A glutamate sits where an acidic loop turns into a helix on coatomer subunit zeta from green plants, with polar partners on one side and hydrophobic side chains on the other. An antibody Fv is modelled against this site. Nobody has measured binding here: every structure and effect comes from a prediction.

Target: MAFPLHYGSCPVVKNILLLDSEGKRVAVKYYCDDWPANSAKLAFEKAIFTKTQKTNARTEAEIAMFDNSVVVYKFVQDLHFFVTGGDDENELILATVLQGFFDAVTVLLRSNVEQREALENLDLVLLCLDEIVDGG

Starting design: VH: EVQLVQSGAEVKKPGASVKVSCKASGYTSTGNGMHWVRQAPGQGLEWIGYIRRSSGKTTYARKFQGRVTMTADTSTSTVYMELSSLRSEDTAVYYCARFQLYYGKLRAYWGQGTLVTVSS VL: DVQVTQSPSSLSASVGDRVTITCRSSQSALLVAGKYLLSWYLHKPGKAPQLLIYEASKRASGVPDRFSGSGSGTDFTLTISSLQPEDFATYYCQQHGRHSYTFGQGTKVEIK

Backbone model:
Amino acid sequence: MAFPLHYGSCPVVKNILLLDSEGKRVAVKYYCDDWPANSAKLAFEKAIFTKTQKTNARTEAEIAMFDNSVVVYKFVQDLHFFVTGGDDENELILATVLQGFFDAVTVLLRSNVEQREALENLDLVLLCLDEIVDGG
Amino acid sequence: EVQLVQSGAEVKKPGASVKVSCKASGYTSTGNGMHWVRQAPGQGLEWIGYIRRSSGKTTYARKFQGRVTMTADTSTSTVYMELSSLRSEDTAVYYCARFQLYYGKLRAYWGQGTLVTVSS
Amino acid sequence: DVQVTQSPSSLSASVGDRVTITCRSSQSALLVAGKYLLSWYLHKPGKAPQLLIYEASKRASGVPDRFSGSGSGTDFTLTISSLQPEDFATYYCQQHGRHSYTFGQGTKVEIK
């Protein structure tokens, strides 16, 4: 039996979010039903952005506790990267997912990690989201 | 620079409890969990558990479940590990440790260790 | 619980020797974003453990390039290409699980 990030009904990663400096979606993926409607997803995204936007998450990733979740996040240029897991999850695993996603995006955008470049390459960024949890 | 400073050596009798402290200074974020590891004389390293300092959530190794309690005091940046019903086999150096992913590189910080001696 | 076993339990070697230590676990190490979460430590009496390798193959900051890690799944290897006097110590692998951080029993590298 393998222990991947996605096995059975309880994934390690609940969502991965890429938001802009105003908290708007650039690319998001949800892996569980904790947010059953798009309105619930948007409310969560607004709440997490509001809670984190004034923190200094540029030199190292930060951790925020939110309801029954732990969120590891990092800011680079005008992009905000978030990985959410359950509050019992190992935050180092979540940080490793975050770093993996950031590294993949960095390759795709040829080290120019900013909103405009992400939007011009949105299909590749979305593909990266589809691959990061399945493979890792 | 992150430093982890532990409380001093303890001598205890069997059946007693011991509470070891670990104070963090220079702290910044992603290694919010504080781990406890011990080494008995002539033995290997043994992971005891960890506590997420910001929430107080804990995870203990099965061997220590029921005997160990970890708590955090965020006002003093201090974490405590209490081990109860002590036996001579609990004689060991106890370390606190934290791990941090800094610019994609893992950093490990260890306390200086606390010798706990359990003798009759 | 995950069982983690190192081989050998001890070895004697001379300065300049190539040393290989293996780490096997009862369950596959977690593969997260393409990286196996397995670490190697060096430990000397009276000192805190020192991280050498993380994510199976990445050297920690300040660790000389004579140390290398490799492996996948349940089997991992630490190699010291040319043993130096400061390398006589006990080495531990540590498997990072979803809810556990299990150490191997250790490999003591002694001067011959």

H: and L: mark the binder's heavy and light chains, and target residues carry no prefix. Numbering is sequential along each chain. The glutamate is E91, which starts out in a salt bridge with H:R52. Each candidate makes one change to the running best, initially the starting design.

The first candidate carries L:Q27W in CDR-L1, where the glutamine has no lasting contact with the target. The change is predicted to be neutral and is set aside. Tryptophan finds no steady partner either, so its large surface probably goes unused.

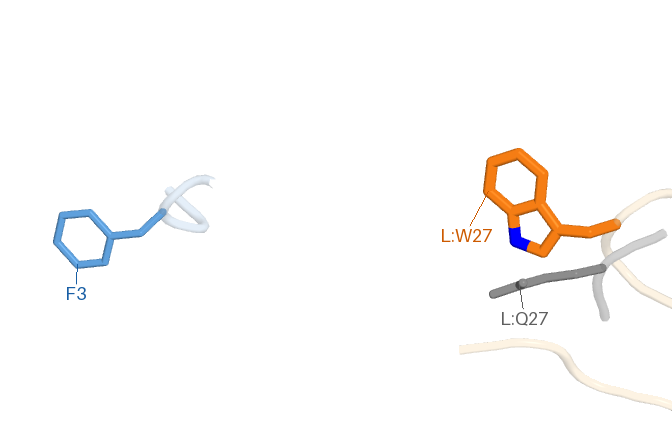
L:Q27W near F3, with the old side chain in gray, the new one in orange and target residues in blue. Only one of the repeated predictions is pictured each time, with dashes for its possible hydrogen bonds; the text counts only contacts that most of the models share.

L:Y101R replaces a CDR-L3 tyrosine that hydrogen-bonds to N90 and rests against it. Predicted affinity decreases, and the tyrosine stays. Arginine only grazes N90 and I93. Contacts appear elsewhere, including H:F99 on L92, but apparently cannot make up for a ring that supplies both packing and a polar group at N90.

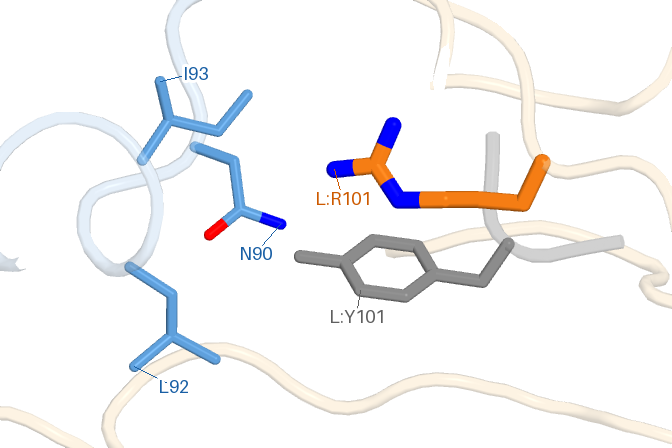
L:Y101R beside N90, L92 and I93.

In CDR-H1, H:S29F enlarges a serine that brushes E62. The computed effect is neutral, so serine remains. The phenylalanine merely skims E60, and these acidic neighbors likely offer little to a hydrophobic ring.

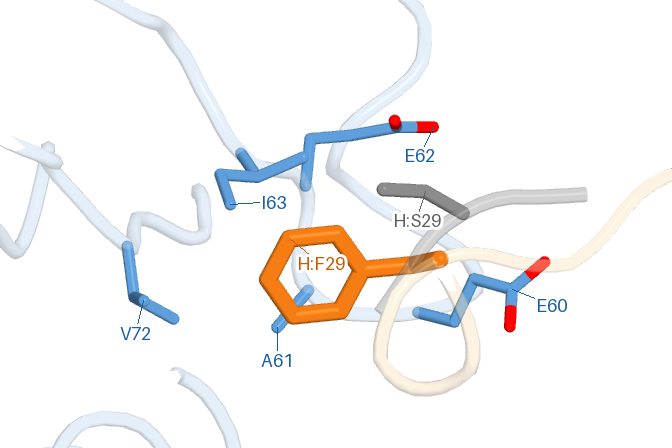
H:S29F with E60, E62 and I63.

Next door, H:T28V swaps a hydroxyl for a methyl on a residue with no steady target partner. This candidate is level with the running best by the score and is dropped. Valine also stays out of contact, although H:Y27 gains a hydrogen bond to E62.

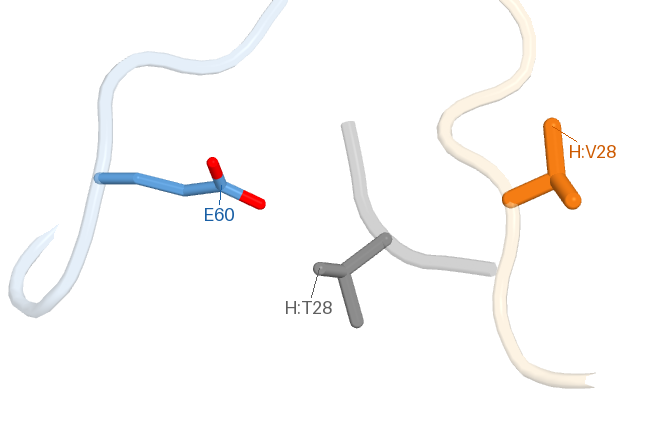
H:T28V shown with E60.

L:L37V shortens a CDR-L1 leucine in marginal contact with I93 and T96. Predicted affinity holds about steady, and leucine is retained. The valine lies against F3, while L:L31 takes over packing on I93 and T96 from L:L30 and L:V32. The loop seems to trade one hydrophobic arrangement for an equivalent one.

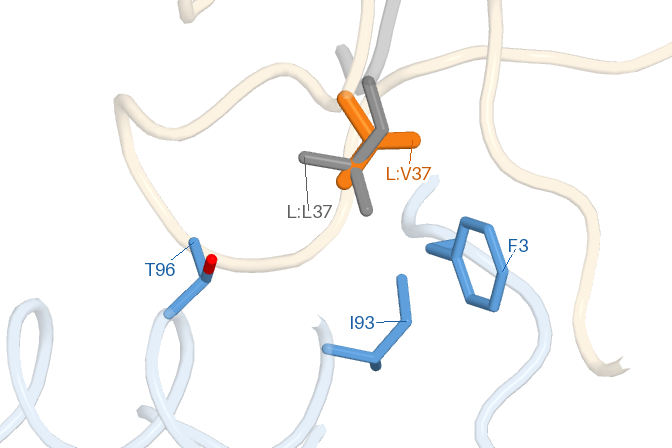
L:L37V among F3, I93 and T96.

In CDR-H3, H:Y103L replaces a tyrosine that leans on T59. The change is computed to be neutral and is not kept. Leucine scarcely reaches T59, which suggests that the ring's packing is worth little.

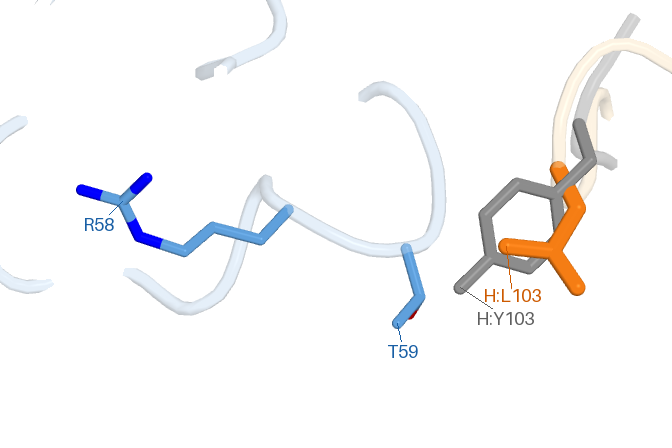
H:Y103L next to R58 and T59.

H:T30S removes a methyl from a CDR-H1 threonine at the fringe of E62 and I63. The predicted stability of the complex hardly moves, leaving the running best as it is. Serine makes no lasting contact, so the threonine's glancing ones appear dispensable.

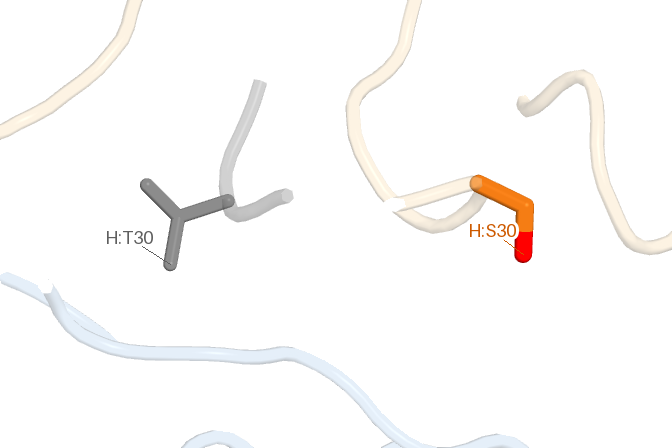
H:T30S, with the old binder laid onto the new pose and no target residue near enough to draw.

H:Y103S returns to the tyrosine resting on T59, this time with a small polar residue. It is predicted to be beneficial, and this candidate becomes the running best. Serine hydrogen-bonds to E60 through both backbone and side chain, while H:Q100 gives up its own bond to E60. Since leucine makes no difference here, removing the ring is probably not enough; the gain more likely reflects a compact donor settling close to the glutamate.

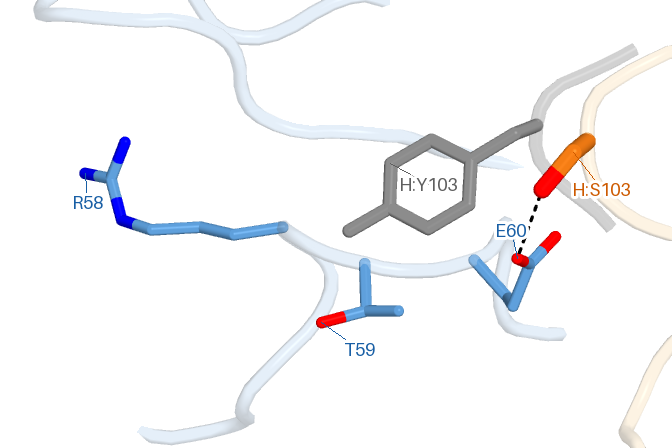
H:Y103S with R58, T59 and E60.

H:G104Y puts a ring on the adjacent glycine, which lightly touches Q99. This is predicted to destabilize the complex, so glycine stays. The tyrosine packs against Q99 and F102 and its backbone bonds to Q99, but the backbone bond from H:S103 to E60 disappears. Glycine allows conformations that other residues resist, and the loop may need that freedom.

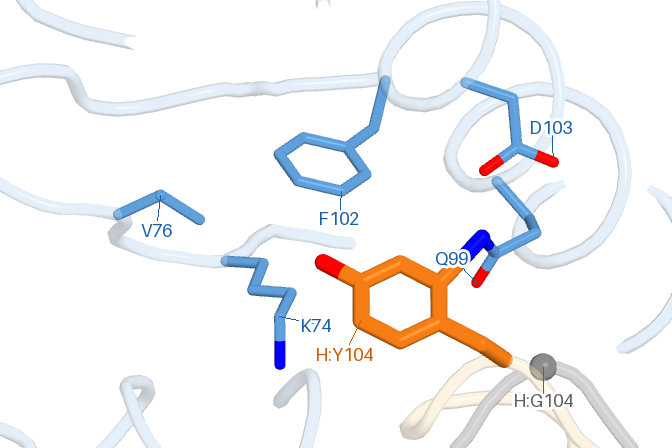
H:G104Y facing Q99, F102 and D103.

H:G33Q alters a CDR-H1 glycine whose backbone hydrogen-bonds to E91. The result is computed to be favorable, and the change joins H:Y103S in the running best. Glutamine lies along E91, bonds to its backbone and also bonds to N90. Around it, H:N32 gains a hydrogen bond to E91 and the L:G97 backbone gains one to N90. An amide can both donate and accept, which plausibly suits this polar junction of loop and helix.

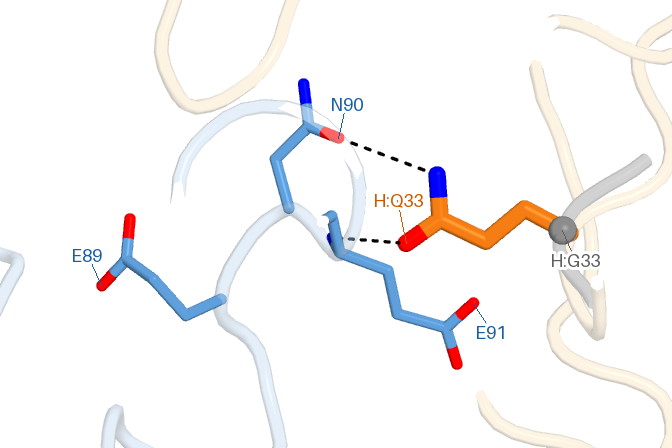
H:G33Q against E89, N90 and E91.

H:S29F now comes up on this updated background, where the serine still just reaches E62. The prediction is again neutral, and the change is left out. With no steady contact, the ring appears to have nothing to contribute.

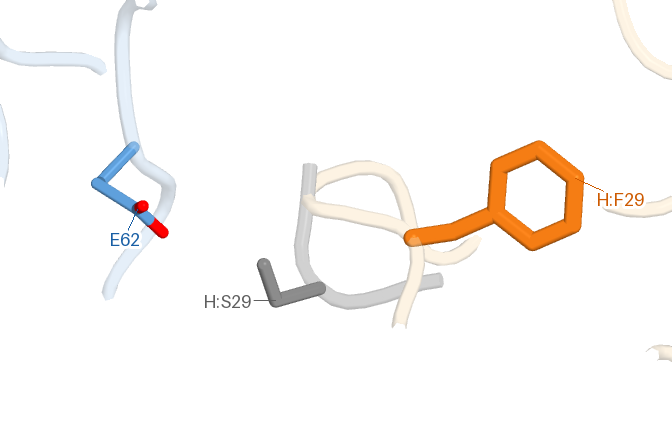
H:S29F shown with E62.

H:Y50F strips the hydroxyl from a CDR-H2 tyrosine that skirts D88, E89 and N90. The candidate is neither superior nor inferior by the score, so tyrosine is kept. Phenylalanine only brushes D88, and H:Q33 exchanges its bond to N90 for one to the E89 backbone. The hydroxyl seems unnecessary, perhaps because the nearby hydrogen bonds can rearrange.

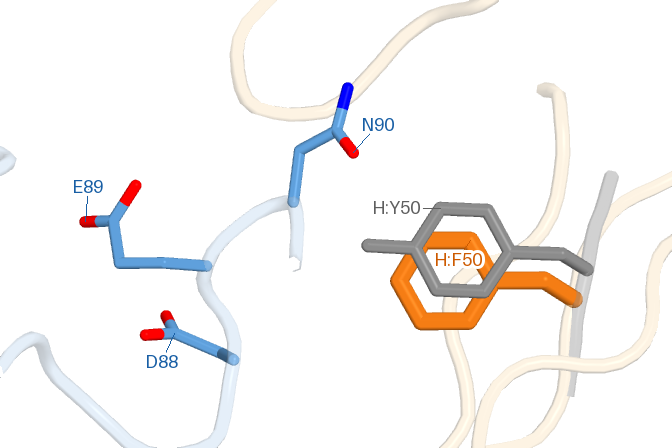
H:Y50F beside D88, E89 and N90.

H:G104R places a positive charge at the CDR-H3 glycine bordering Q99. It is predicted to be deleterious and is discarded. Arginine packs against Q99 and forms a salt bridge with D103, yet the hydrogen bonds from H:N32 to E91 and from H:Q33 to N90 are lost. Both large residues tried here gain local contacts while others break, suggesting that bulk or reduced flexibility disturbs the wider fit.

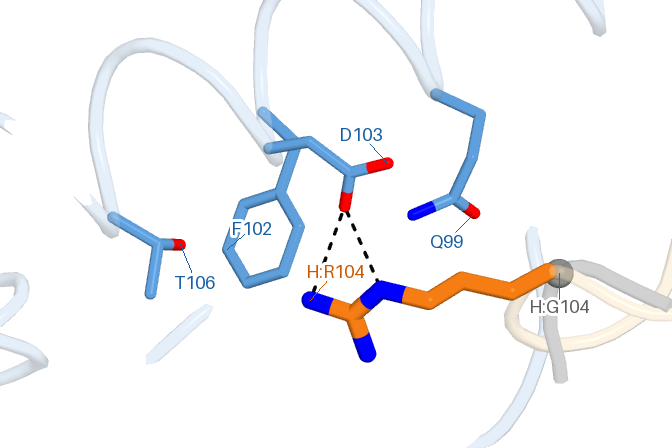
H:G104R with Q99, F102, D103 and T106.

In CDR-H2, H:S54I replaces a serine in faint contact with M65. Predicted affinity increases, and the change is carried forward. Isoleucine packs against M65, a strand residue whose nonpolar side chain is a natural match for it. H:R52 leaves M65 and loses its salt bridge with E91, but now lies against D88 and bonds to its backbone. Better hydrophobic cover of M65 is the likely benefit, though the rearrangement may also contribute.

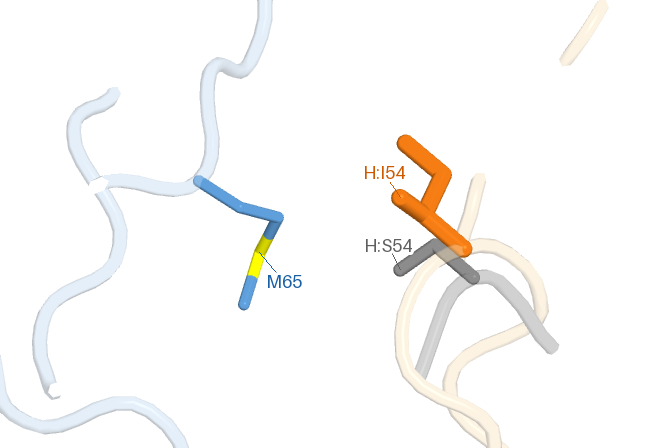
H:S54I next to M65.

The best design overall combines H:G33Q, H:S54I and H:Y103S. It is far superior to the start by the score, and its interface is predicted with confidence.

Final design: VH: EVQLVQSGAEVKKPGASVKVSCKASGYTSTGNQMHWVRQAPGQGLEWIGYIRRISGKTTYARKFQGRVTMTADTSTSTVYMELSSLRSEDTAVYYCARFQLYSGKLRAYWGQGTLVTVSS VL: DVQVTQSPSSLSASVGDRVTITCRSSQSALLVAGKYLLSWYLHKPGKAPQLLIYEASKRASGVPDRFSGSGSGTDFTLTISSLQPEDFATYYCQQHGRHSYTFGQGTKVEIK

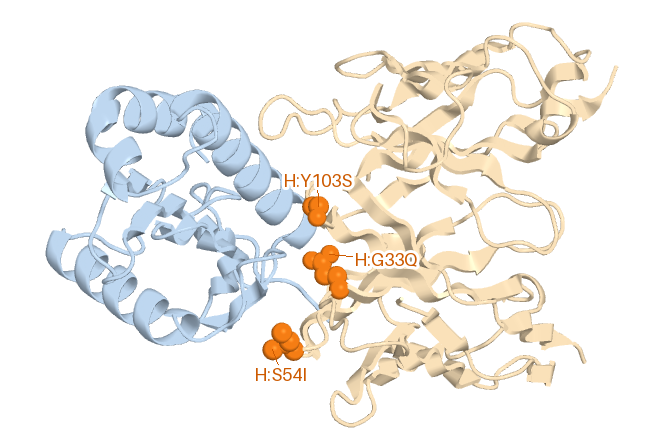
The whole final complex, with the target in pale blue, the binder in pale orange and side chains that differ from the start as orange spheres.

The predictions favor a binder that meets the polar parts of this site with well-placed hydrogen bonds: an amide at H:33 for N90 and E91, a small hydroxyl at H:103 for E60, and tyrosine over arginine at L:101 for N90. M65 is better served by a branched hydrophobic residue at H:54 than by serine. The modelled interface also rests on positions never varied here, with H:R52, H:K57 and L:R98 along the acidic D87 to E89 loop, and H:L101, H:L106, L:L30 and L:V32 covering the helix around L92 and I93. Hydrophobic substitutions at the outlying L:27, H:28 and H:29 bring no predicted gain. Large side chains are best avoided at H:104, where the predictions prefer glycine even to residues that make attractive new contacts.